Reading a nanobody interface, one substitution at a time

The target is an NlpC/P60 domain-containing protein from Devosia sp.

Target sequence: MSALTNAIIAATRGWIGTPYRHQGCLKGSGCDCLGLIRGVWQEIYGEPATEIPPYAQFEKDVAGAARLLNAAQKYLHEGEAPPRPGQVILFQLCRQMPPRHCAILVSNFKFIHAQERLGVVEVNLDKKWMRRIHSIYSFEEKV

Starting nanobody: QVQLQESGGGLVQPGGSLRLSCAASGTTIGGHLVGWYRQAPGKERELVASIFGRGTAAYAESVEGRFTISRDNVKNTLYLQMNSLKPEDTAMYYCRDFKYGSWGQGTQVTVSS

The two are predicted to dock like this:
Amino acid sequence: MSALTNAIIAATRGWIGTPYRHQGCLKGSGCDCLGLIRGVWQEIYGEPATEIPPYAQFEKDVAGAARLLNAAQKYLHEGEAPPRPGQVILFQLCRQMPPRHCAILVSNFKFIHAQERLGVVEVNLDKKWMRRIHSIYSFEEKV
Amino acid sequence: QVQLQESGGGLVQPGGSLRLSCAASGTTIGGHLVGWYRQAPGKERELVASIFGRGTAAYAESVEGRFTISRDNVKNTLYLQMNSLKPEDTAMYYCRDFKYGSWGQGTQVTVSS
């Protein structure tokens, strides 16, 4: 694994235990799933991932899903399956629905995300989660 | 404007040590990810060591345990201590600031008998 991949994983692990907060992006104080990605991005690049429009309180609506996908496309670089450690995964509830959740893969079989009940936690990427993968993005720059 | 100046490269025998320095201006090294890349002849640049936050370091597998990245926020300088050098470590070494995407001019490290 590259040193950048290892830096992304280390940064993401530092967020474990951060409570869930809708639209939050503050390590240790509160974040949501997108806020985790934005926070790690800021630790790497030193600039906030700004200009993401406010999304609905209920992240399940179509506008919220569009904002998540647009943010990933604007700030990250789309990759291909299978996901690799250090990449951002966007999840969907079913194939016809837009993605509404995101996480960072920290090993071939584990990811970290902000969960409403538990905050930022590490989770097994089991078959149920694998079936919900919509798209994959990298922090790494494309040449 | 960001300027990065590497120094400390040279010729060493296998098993030897070198310490690289990267003096920075126009950026604050302690505020974001900074790191050392290397480029061997005919190969792509690769990030071998990086540091962020309160001193959290990350390494490529090929150098872990042999290289140590550090920084001096007062001198605004990034360091790479390279121990147990191998011929495969022969490359031009560059420091990079990830906030501005800036590169130094590089310093040559050559490991040969």

Residues are numbered sequentially along each chain, without an antibody numbering scheme. Every structure here is computed, and every verdict on binding is inferred from those structures, not measured.

The starting binder sits on a largely nonpolar, helical patch. In CDR1, H32 touches target G46, while L33 rests on target A7 and I44 and shares a backbone hydrogen bond with I44. Framework L47 covers target A3 and L4. In CDR2, F52 lies across target A7, A10 and A11, A58 meets target N6 and A7, and the backbone of Y59 hydrogen-bonds to N6. In CDR3, F98 and K99 lean on target Y45, with K99 also reaching target E47.

Mutant 1. Binder R54, in CDR2, has no lasting contact with the target. After R54E reverses its charge, how well does this binder bind? Result: Better, by prediction, so R54E is kept. The glutamate makes no lasting contact either, and the contacts leave the gain unexplained.

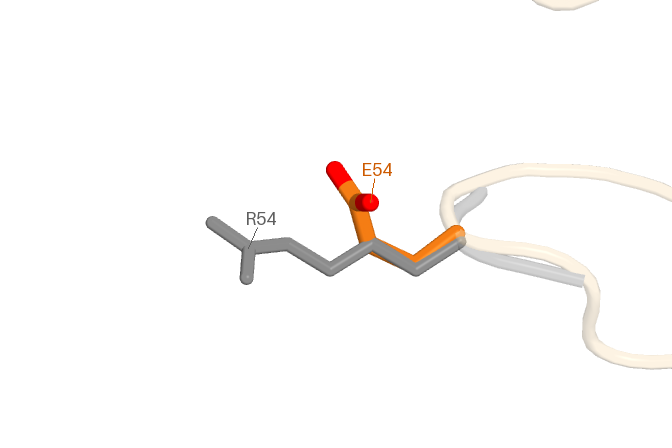
R54E, with no target residue near enough to draw; close-ups show the old side chain in gray, the new one in orange and target residues in blue. Dashes in these pictures mark polar contacts in a single prediction; the text follows the consensus of the predictions, so the two can differ.

Mutant 2. Binder S50, in CDR2, just grazes target A3 and A7. Does S50A damage the interface? Result: No, predicted binding benefits, and S50A joins R54E in the best design so far. A50 has no steady contact, but binder L33 gains a backbone hydrogen bond with target E43. Removing a hydroxyl from beside two alanines may let the surfaces settle together.

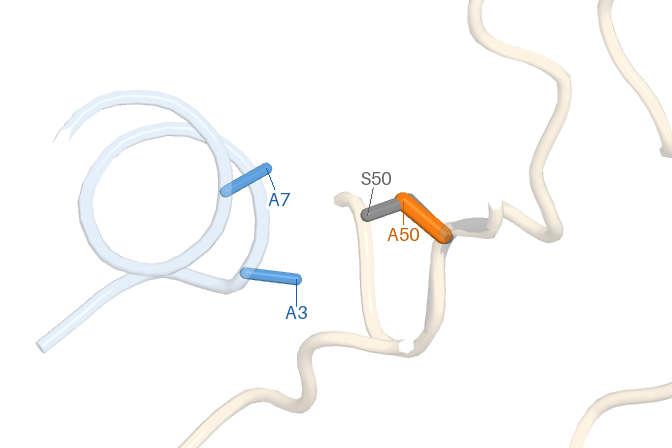
S50A beside target A3 and A7.

Mutant 3. The binder's new A50 stays mostly clear of the target. How does A50P alter recognition? Result: Predicted recognition is essentially unchanged, and alanine stays. Proline touches target A3. Binder F52 trades target A10 for E43 and I44, and binder E61 loses a backbone hydrogen bond with target M1. These shifts may roughly cancel.

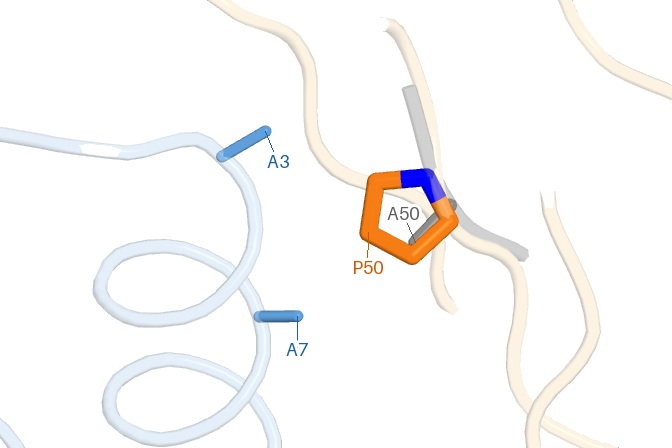
A50P beside target A3 and A7.

Mutant 4. Binder L33, in CDR1, rests on target I44 and makes backbone hydrogen bonds with E43 and I44. Gain, loss or no change from L33H? Result: A large predicted loss, so leucine stays. No reliable pose emerges, leaving no new contacts to read. A polar ring probably fits poorly against isoleucine and may disturb the backbone pairing.

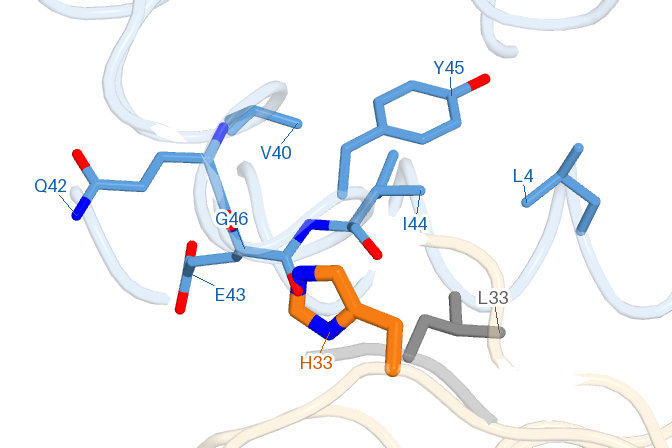
L33H overlaid on the earlier design's pose, near target residues including E43, I44 and Y45.

Mutant 5. Binder F52, in CDR2, covers target A7, A10 and A11. Does F52D gain or lose affinity compared with the best design so far? Result: It loses a great deal of predicted affinity and is dropped. The alanine contacts vanish, and binder D52 and E54 both sit near the negative target E43. E54 gains a salt bridge with target K27, while binder L33 loses its bond to E43. Repulsion and lost nonpolar contact probably both contribute.

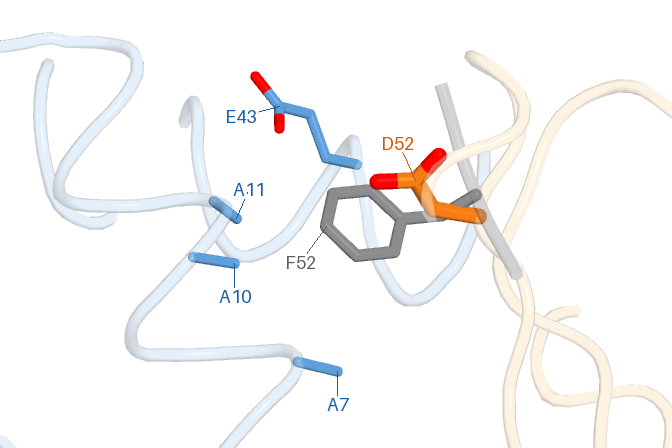
F52D with target A7, A10, A11 and E43.

Mutant 6. Binder F52 again starts on those three alanines. If we swap in F52W, does the binder hold on any differently? Result: Yes, its predicted hold weakens, and tryptophan is set aside. W52 touches target A7 and A10 but misses A11. Binder L47 gains a backbone hydrogen bond with target A3, while binder L33 loses its own with target E43. The larger ring may shift how the binder sits.

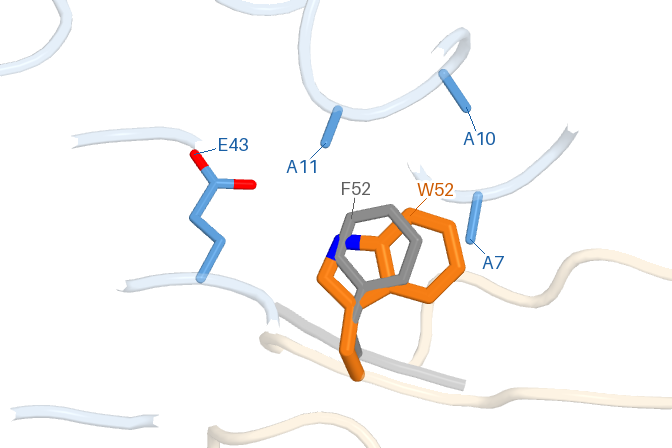
F52W with target A7, A10, A11 and E43.

Mutant 7. Binder K99, in CDR3, lies against target Y45. After K99N, how well does this binder bind? Result: Probably far less well, so lysine stays. The mutant cannot be placed on the target with confidence. Asparagine lacks both the long stem that can lie along a tyrosine ring and a positive charge to suit nearby target E47; either could matter.

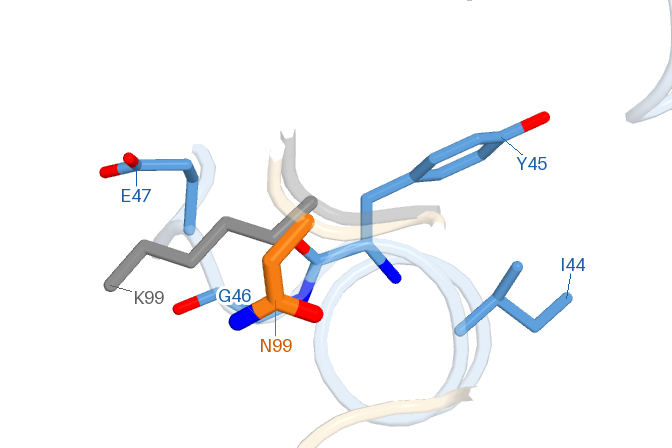
K99N overlaid on the earlier design's pose, near target I44, Y45, G46 and E47.

Mutant 8. In the best design so far, binder H32 of CDR1 touches target Y45. Does H32Y harm the interface? Result: No, binding likely holds at about the same level, and histidine stays. Y32 also touches Y45. Binder R96 gains a salt bridge with target E140, and binder F98 reaches that residue too, but binder L33 loses its bond to target E43. Either ring seems adequate here.

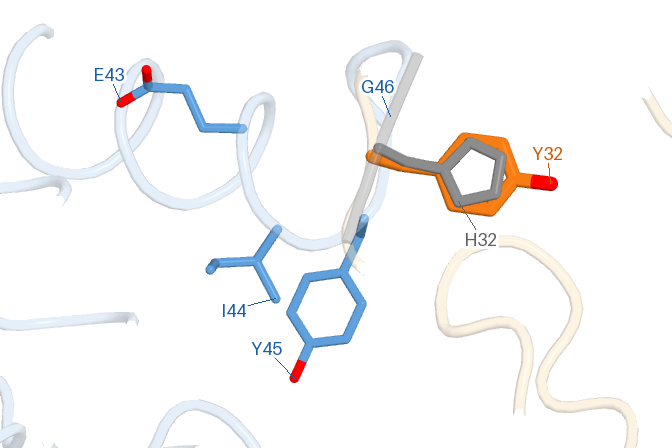
H32Y beside target E43, I44, Y45 and G46.

Mutant 9. Binder A58, in CDR2, nestles against target N6 and A7. How does A58Y alter recognition? Result: Predicted recognition worsens sharply, and alanine stays. No trustworthy pose is found. Where a methyl group already reaches the target helix, there is probably no room for tyrosine.

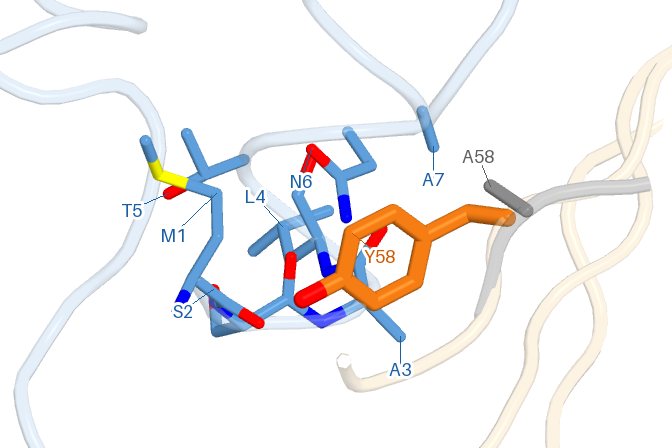
A58Y overlaid on the earlier design's pose, near target residues M1 through A7.

Mutant 10. Binder F98, in CDR3, touches target L4, I44 and Y45. Gain, loss or no change from F98G? Result: A predicted loss, so phenylalanine stays. Glycine makes no steady contact. Binder H32 picks up target G46, and binder E61 hydrogen-bonds to the backbone of target M1, but these apparently cannot replace a ring bridging three hydrophobic side chains.

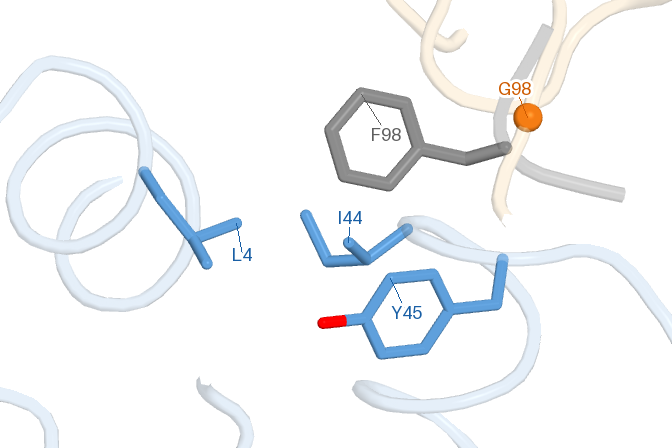
F98G with target L4, I44 and Y45.

Mutant 11. Binder F98 still spans target L4, I44 and Y45. Does F98H gain or lose affinity? Result: It loses predicted affinity and is not kept. H98 retains only Y45, although binder R96 gains a salt bridge with target E140. A ring alone seems insufficient: histidine is probably too small or too polar for the leucine and isoleucine.

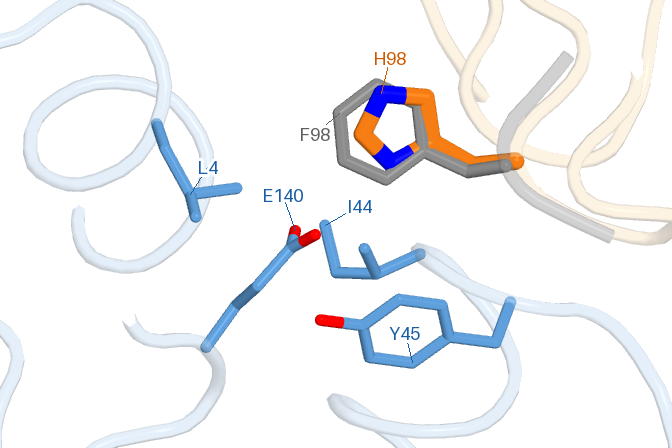
F98H with target L4, I44, Y45 and E140.

Mutant 12. Binder F52 lies over target A7, A10 and A11. If we swap in F52L, does the binder hold on any differently? Result: Yes, it is predicted to hold on better, and F52L joins R54E+S50A. L52 touches only A11, while binder L33 now reaches target A7 and binder H32 comes away from target Y45. Given the aspartate and tryptophan results, a moderately sized nonpolar side chain seems to fit best, perhaps by letting L33 settle closer.

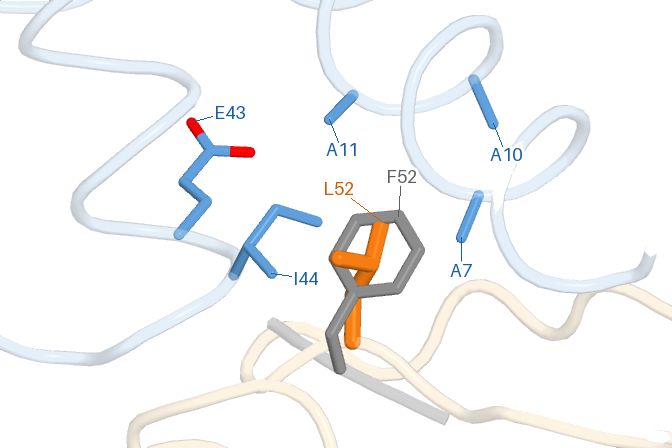
F52L with target A7, A10, A11, E43 and I44.

Mutant 13. Binder K99 continues to lean on target Y45. After K99R, how well does this binder bind? Result: Probably about as well as before, and lysine stays. Arginine keeps the Y45 contact and adds a hydrogen bond to the backbone of target E47, with no clear benefit. Set beside asparagine, this suggests that a long, positive side chain is what counts.

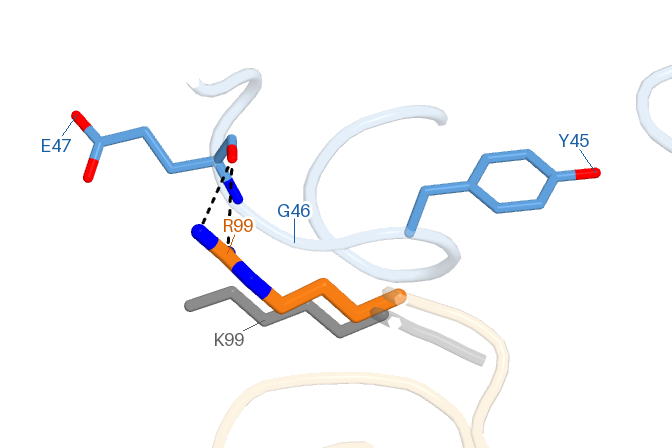
K99R beside target Y45, G46 and E47.

Mutant 14. With L52 in place, binder H32 only brushes target E43, I44, Y45 and G46. Does H32Y damage this version of the interface? Result: No, predicted binding holds about level, and histidine remains. Tyrosine skims the same residues, so this position probably contributes little.

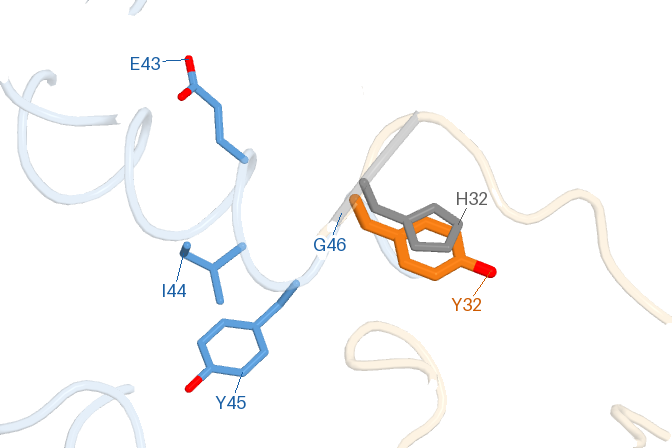
H32Y in the L52 design, beside target E43, I44, Y45 and G46.

Mutant 15. Binder Y59, in CDR2, hydrogen-bonds through its backbone to target N6. How does Y59F alter recognition? Result: Predicted recognition is about the same, and tyrosine stays. F59 makes the same bond, which does not involve the missing hydroxyl.

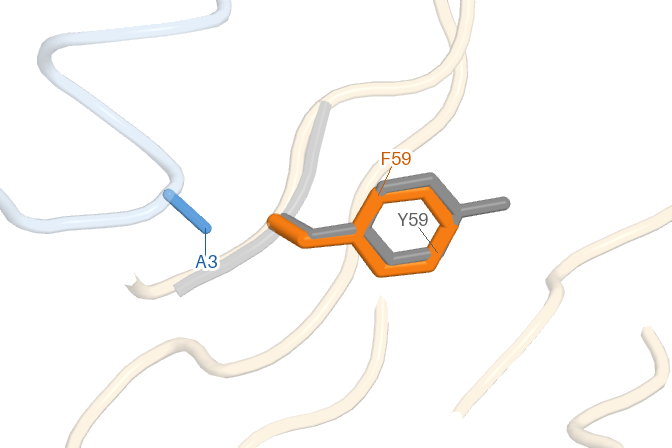
Y59F near target A3.

The best design overall is S50A+F52L+R54E. It is predicted to bind far better than the start, with a confidently modelled interface.

Final sequence: QVQLQESGGGLVQPGGSLRLSCAASGTTIGGHLVGWYRQAPGKERELVAAILGEGTAAYAESVEGRFTISRDNVKNTLYLQMNSLKPEDTAMYYCRDFKYGSWGQGTQVTVSS

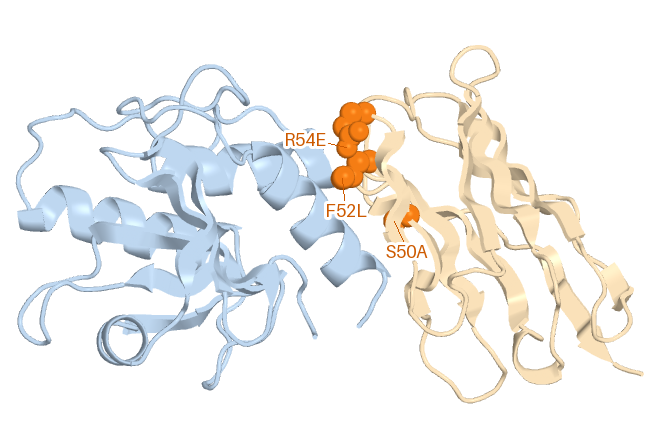
The final complex, with the target pale blue, the binder pale orange and side chains that differ from the start as orange spheres.

What does this target want from a binder? The predictions favor well-sized nonpolar side chains on its helical patch. That means leucine at binder position 33 against target A7 and I44, with backbone bonds to E43 and I44, and phenylalanine at 98 against target I44 and Y45. They also favor leucine at 52 on target A11, a small residue at 58 against target N6 and A7, and lysine or arginine at 99 along target Y45.

Alanine or proline does better than serine at binder position 50, and glutamate does better than arginine at 54, for no reason visible in the contacts. Positions 32 and 59 tolerate the ring swaps tried. Binder L47 on target A3 and L4, and a salt bridge from binder framework E44 to target K142, complete the modelled interface, though neither position was varied.

The predictions argue against negative charge or extra bulk at binder position 52, a large ring at 58, histidine at 33 or 98, glycine at 98, and a short, neutral side chain at 99. Here, a good fit seems to matter more than added contacts.